Editing a minibinder against a COQ10 START domain protein

The target was a coenzyme Q-binding protein with a COQ10 START domain, from the Bacteroidota/Chlorobiota group: MFKLRKSVDIKCNREELFRFHLNTNNITVISPPFPVVSDIKMSSNPLAKGSTVDLTVSFILFKMKWFLEVSEVLENSLVRDTQLRGPFKYWVHDHIFEEIPGGTRMTDEVRFIPPFGILGMLALPFVYLQLHLMFSDRHRRTKKYFER

The starting design was a minibinder of 68 residues: NKMKRAILSFLKTALQVVEELIEQNEEHYEEAKKRGDKKGVKIFEFVLKVHRKMKKALEELIEEVEKA

Co-folded model of the target and the binder:
Amino acid sequence: MFKLRKSVDIKCNREELFRFHLNTNNITVISPPFPVVSDIKMSSNPLAKGSTVDLTVSFILFKMKWFLEVSEVLENSLVRDTQLRGPFKYWVHDHIFEEIPGGTRMTDEVRFIPPFGILGMLALPFVYLQLHLMFSDRHRRTKKYFER
Amino acid sequence: NKMKRAILSFLKTALQVVEELIEQNEEHYEEAKKRGDKKGVKIFEFVLKVHRKMKKALEELIEEVEKA
Repeated sequence: MFKLRKSVDIKCNREELFRFHLNTNNITVISPPFPVVSDIKMSSNPLAKGSTVDLTVSFILFKMKWFLEVSEVLENSLVRDTQLRGPFKYWVHDHIFEEIPGGTRMTDEVRFIPPFGILGMLALPFVYLQLHLMFSDRHRRTKKYFER
Repeated sequence: NKMKRAILSFLKTALQVVEELIEQNEEHYEEAKKRGDKKGVKIFEFVLKVHRKMKKALEELIEEVEKA
């Protein structure tokens, strides 16, 4: 089990940031330029516990389909996405929102198991770097949106 | 120099990533030892060996770019 955790402090209301993440129209606002996310289908708007998310992630040479469930929602505090089918052997992504002086701390925490056994583990630096860059870009875009 | 700063920023991020993975795999290695999981110990030992070489290479590359 591997873990990646990144946080950003945003000058915004916690409830507003939380609801922003449940509104399916906002996924493209904070999406990174690479890898390209396309073919996005969500079973509800706003997202709630039990909602599903289908999407395609495109790399330079290949595409992967990802099927996720919103497995937990704690009002203003947590949205959890769990992989039902996709590129990882295990994937759980927590969106955590905490009130701080002057704003909200947003944390993305991913817990995952790579595919392909030892080969997947050897390749982890590339996967982990890509996830790190993706969340950094997402945090920058989200901060810019709310602090404009 | 903007190019030098961009290259250093990327390399330092890659180094941070490798360091985080080494730390997590050191924990997995110790857990495997405590369980008596001989196969797991060998797997994590090999993965750590490779990632530590990657760490050293990144450190050396950062040092070279800083000198330029």

The site on the target combined a largely hydrophobic helical surface (I118, M121, L122, L124, P125, Y128, L129, H132 and L133) with the start of the chain, M1 in a loop and F2 and K3 in a strand. The binder's first helix ran from the target's L129 and H132, past P125 and Y128, to M1. Its second helix covered the target's I118, M121, L122 and P125. All structures and changes in binding described here were predicted by computation, and none was confirmed by measurement.

The starting sequence served as the first working design. The edit H28→F replaced a first-helix histidine that hydrogen-bonded to the backbone of the target's M1 and lay against F2. The design ranked lower, and no reliable bound arrangement emerged. Phenylalanine cannot make that hydrogen bond, which may explain the loss.

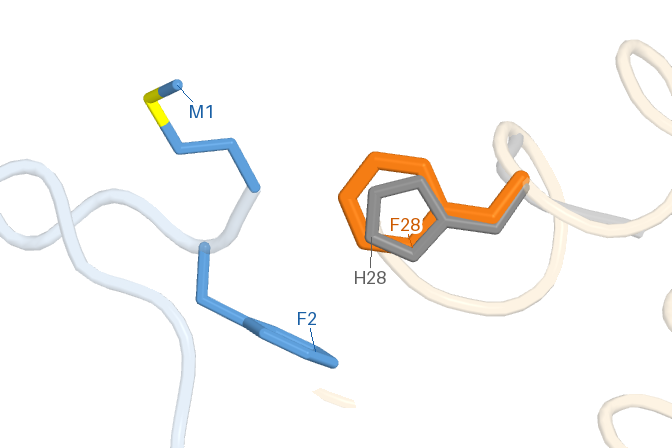
H28→F is shown near M1 and F2, with the old side chain in gray, the new one in orange and target residues in blue. In every panel, a dashed line is a polar contact in that particular model; the description keeps to bonds found in a majority of the models.

Near the other end of that helix, F10→Q changed a ring that rested on the target's L129. This edit was predicted to be damaging, and the binder's position became uncertain. A polar amide was probably a poor partner for leucine.

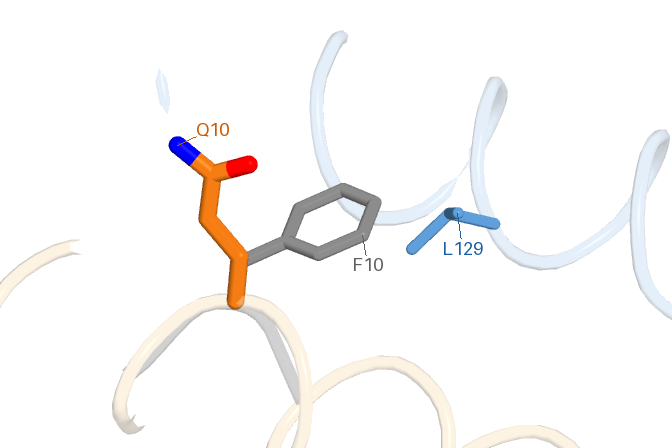
F10→Q is shown with the target's L129.

On the second helix, H51→Y replaced a histidine that hydrogen-bonded to the backbone of the target's M121 and L122 and leaned on P125. Predicted affinity was higher, and this became the working design. Tyrosine kept the bond to M121 and the contact with P125, while the binder's H28 gained packing against the target's M1. The larger ring may have suited this hydrophobic surface while still offering a hydrogen-bond donor.

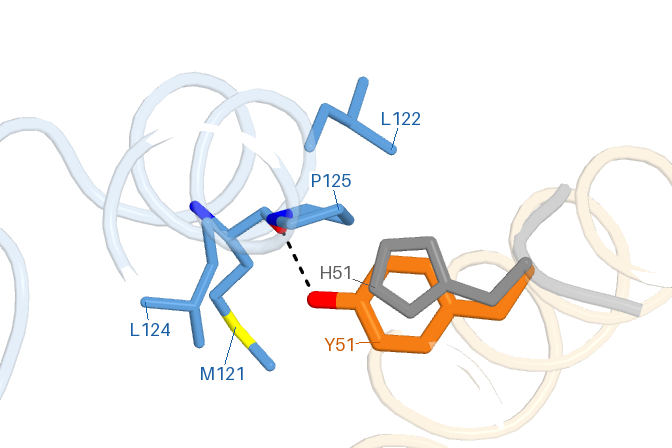
H51→Y is shown with the target's M121, L122, L124 and P125.

Q24→F edited a first-helix glutamine that hydrogen-bonded to the target's Y128 and to the backbone of K3. The design ranked far worse and could not be placed on the target with confidence. Glutamine had bridged the strand and helix of the site, a polar role that phenylalanine presumably could not fill.

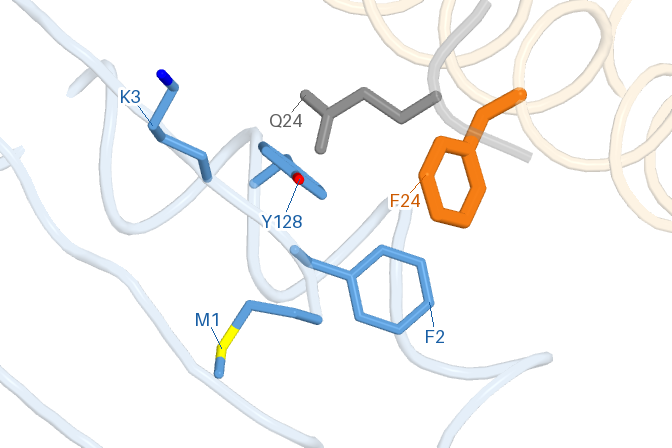
Q24→F is shown with the target's M1, F2, K3 and Y128.

F44→Y added a hydroxyl to a second-helix ring that sat against the target's M121. It was predicted to be tolerated, with little change in rank, and the working design kept F44. Tyrosine made the same contact, so the hydroxyl apparently added nothing useful.

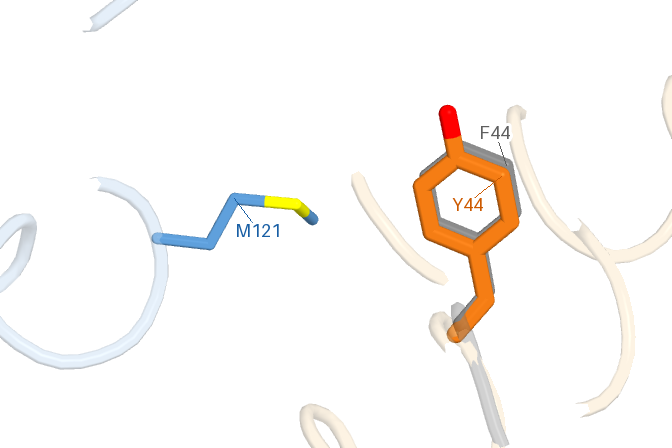
F44→Y is shown with the target's M121.

F10→L returned to the ring beside the target's L129. This design ranked about level with the working design and was not kept. Leucine only grazed the target's L133, the binder's A14 settled against L129, and its H28 lost packing with M1. Taken with the glutamine result, this suggested that hydrophobic character mattered more at position 10 than a ring did.

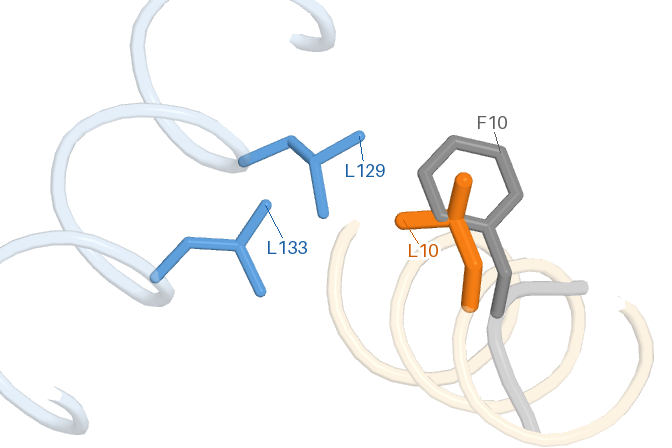
F10→L is shown with the target's L129 and L133.

V18→I lengthened a first-helix side chain that, in the working design, just reached the target's P125. The edit was predicted to be advantageous and was carried forward alongside Y51. Isoleucine packed against the proline, although the binder's V17 gave up its own contact there. The extra carbon likely filled a small gap.

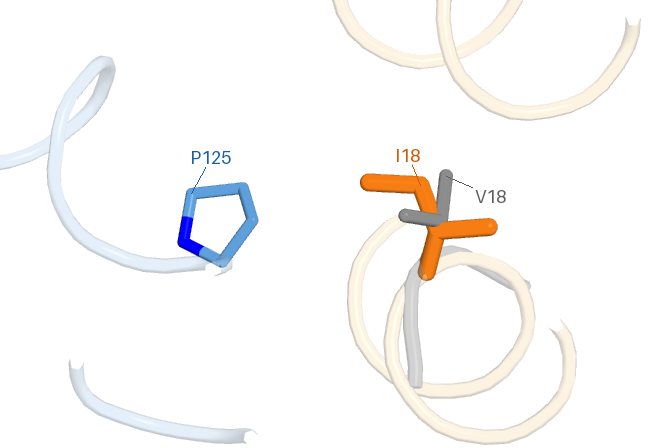
V18→I is shown with the target's P125.

Q24→E swapped an amide for a carboxylate at the residue that now lay against the target's F2 as well as bonding to the K3 backbone and Y128. Predicted affinity was much lower, and no dependable complex emerged. Glutamate has almost the same shape, so its charge or its lack of a side-chain hydrogen-bond donor was the likely cause.

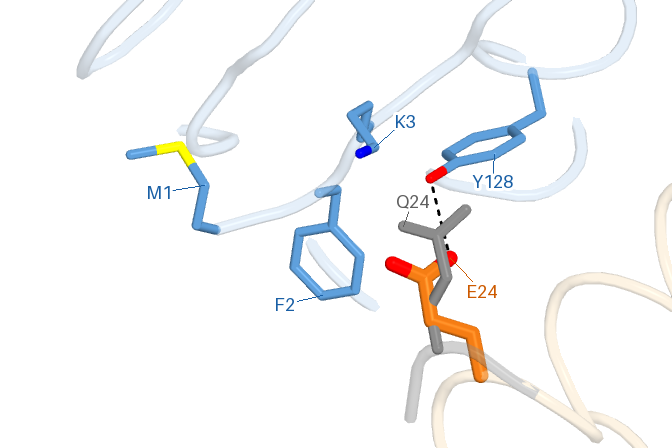
Q24→E is shown with the target's M1, F2, K3 and Y128.

A14→M enlarged a first-helix residue that only brushed the target's L129. The design ranked worse. Methionine reached the target's P125, F126 and L129, and the binder's V17 regained P125, but its L21 lost the target's F2 and its I43 lost I118. The added bulk may have shifted the binder, gaining local contacts at the expense of distant ones.

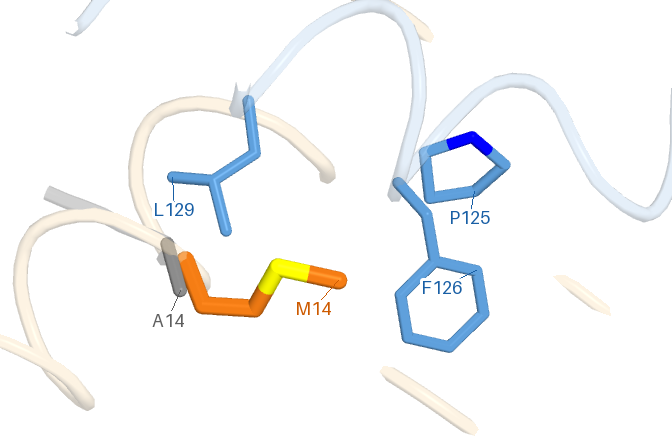
A14→M is shown with the target's P125, F126 and L129.

F44→Y was then tested with I18 in place, again altering the ring against the target's M121. The rank was essentially unchanged, and F44 stayed. As before, tyrosine simply took over the methionine contact.

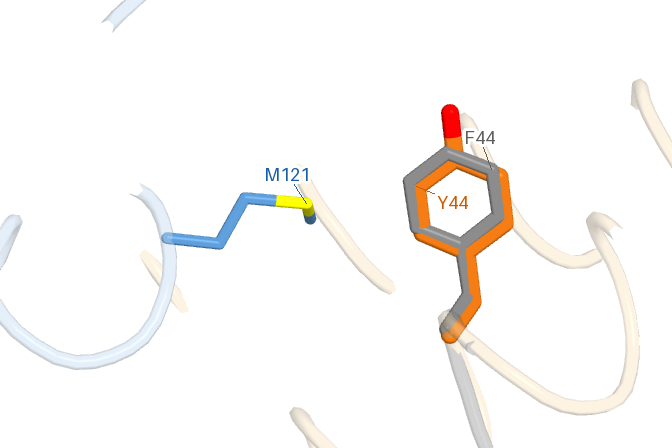
F44→Y is shown beside the target's M121.

F44→R put a long, charged side chain in place of that same ring on the target's M121. It too was predicted to be tolerated, without displacing the working design. Arginine made only glancing contact with the target's F2 and M121, suggesting that close packing at position 44 contributed little.

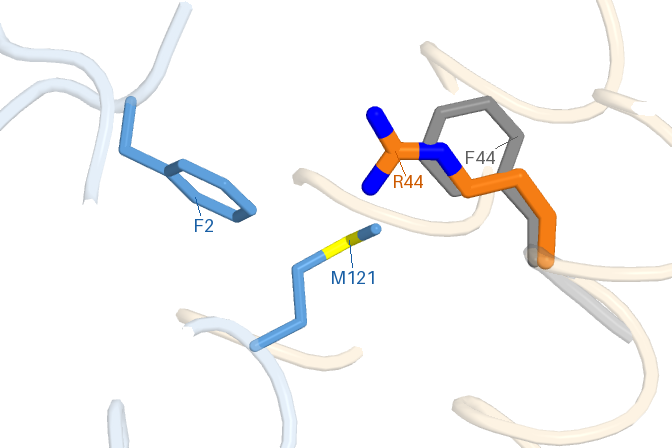
F44→R is shown with the target's F2 and M121.

Y51→H restored the original residue where tyrosine was bonding to the backbone of the target's M121 and packing against M121 and P125. The design ranked far lower. Histidine recovered its backbone bonds to M121 and L122 and still met P125, but lacked the packing against M121. Hydrophobic coverage therefore seemed to be worth more here than the bond to L122.

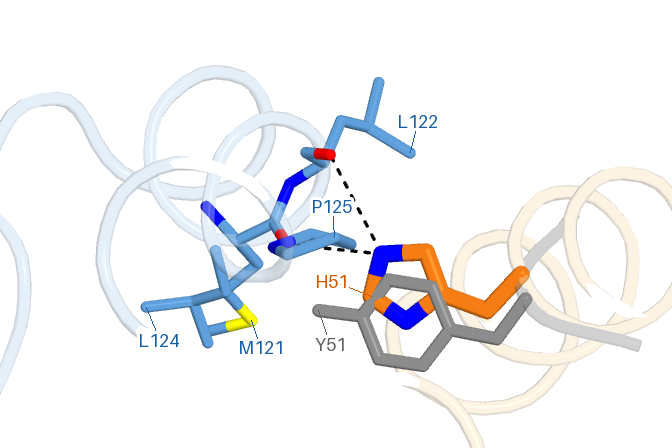
Y51→H is shown with the target's M121, L122, L124 and P125.

L21→W enlarged a first-helix leucine nestled among the target's F2, L124, P125 and Y128. Predicted affinity stayed about the same, and L21 was retained. Tryptophan kept those partners and reached the target's F112, but the binder's F10, E20 and I43 lost their packing against L129, Y128 and I118, respectively. The gain and the losses plausibly cancelled.

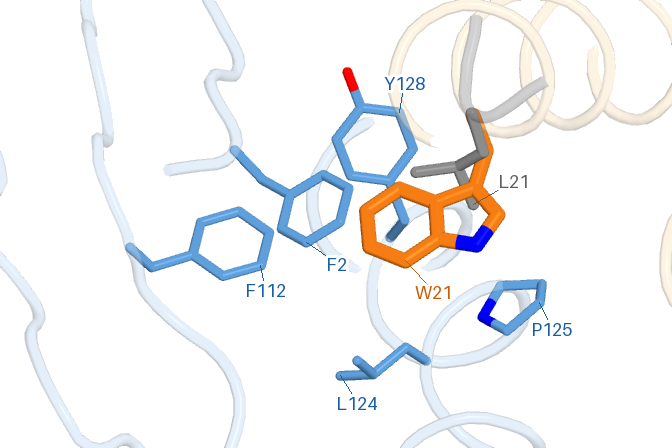
L21→W is shown with the target's F2, F112, L124, P125 and Y128.

One turn along, N25→A trimmed an asparagine that pressed against the target's F2. This design ranked better and became the working design, now carrying I18, A25 and Y51. Alanine made only light contact with F2, so added packing did not explain the gain. Removing a polar group from beside an aromatic ring may have helped, as may alanine's preference for helices.

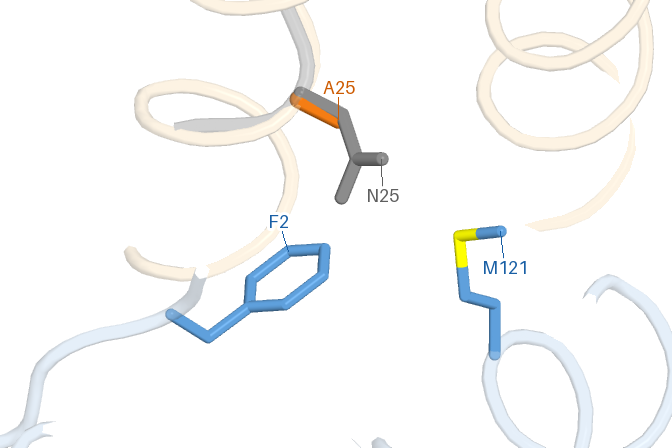
N25→A is shown with the target's F2 and M121.

Y51→N placed a small amide where tyrosine covered the target's M121 and P125 and bonded to the M121 backbone. The edit was predicted to be severely damaging, and the binder had no well-defined placement. Asparagine can donate a hydrogen bond, but it probably lacked the reach and nonpolar surface of tyrosine.

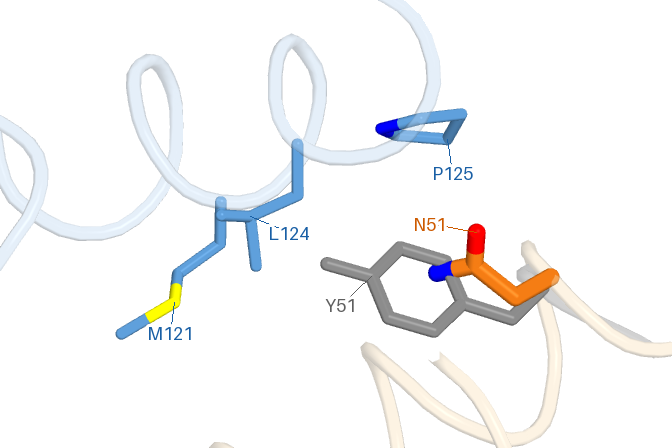
Y51→N is shown with the target's M121, L124 and P125.

A25→F introduced a ring where alanine lightly touched the target's F2. Predicted affinity was far lower. Phenylalanine packed against the target's F2, M121 and L124, and the binder's A14 gained contact with L129. However, the binder's L21, H28 and Y51 lost their packing against F2, M1 and M121, respectively. The ring seemed to crowd out its neighbors, consistent with a position best suited to a small residue.

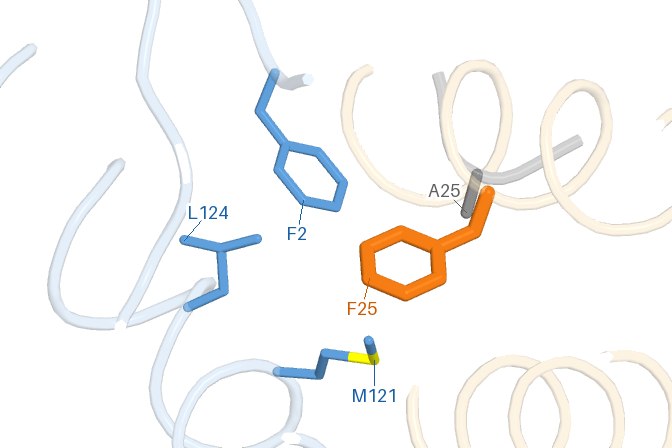
A25→F is shown with the target's F2, M121 and L124.

Q24→E was tested with A25 in place, where glutamine lay against the target's F2 and K3 and bonded to the K3 backbone and Y128. The design again ranked much worse. This time glutamate was modelled with the same contacts as glutamine, but the binder's E20 lost both its hydrogen bond and its packing with the target's Y128. Repulsion between carboxylates a helical turn apart may have contributed.

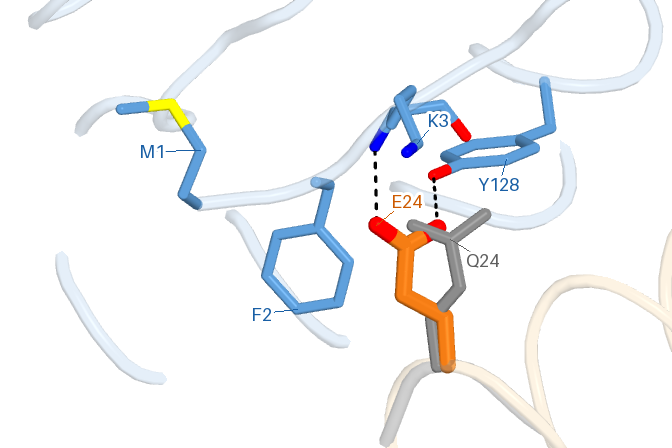
Q24→E is shown beside the target's M1, F2, K3 and Y128.

The best design overall combined V18→I, N25→A and H51→Y. It ranked far higher than the start, and its interface was predicted with confidence: NKMKRAILSFLKTALQVIEELIEQAEEHYEEAKKRGDKKGVKIFEFVLKVYRKMKKALEELIEEVEKA

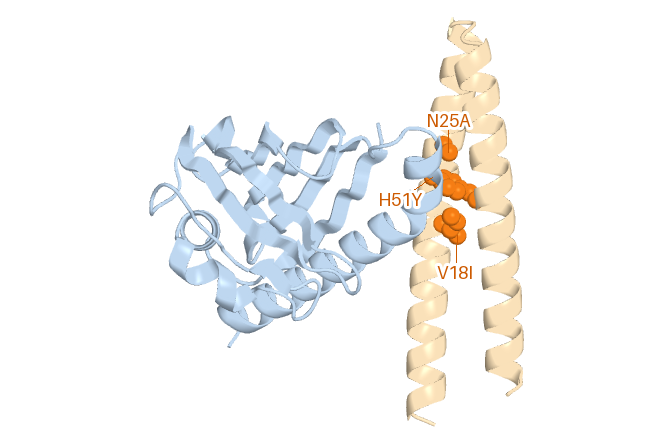
The final complex is shown with the target in pale blue, the binder in pale orange and the side chains that differ from the start as orange spheres.

Against this target, the predictions favored a closely fitted hydrophobic core around the target's M121 and P125. On the binder, that meant tyrosine at 51 to supply both packing and a backbone hydrogen bond, isoleucine at 18 to reach the proline, and leucine at 21, where tryptophan offered no net gain. Position 10 needed a hydrophobic side chain, while 44 accepted phenylalanine, tyrosine or arginine. The binder's T13, V17, E20, I43, F46, V50, V47 and M54 also lined the interface, but were never edited.

Near the start of the target's chain, the predictions favored specific polar partners on the binder: glutamine at 24 to link the target's K3 backbone and Y128, and histidine at 28 for the M1 backbone. They argued against phenylalanine at either position, a negative charge at 24, and smaller polar residues at 51. They also favored alanine at binder positions 14 and 25, where bulkier side chains made new contacts but disturbed existing ones.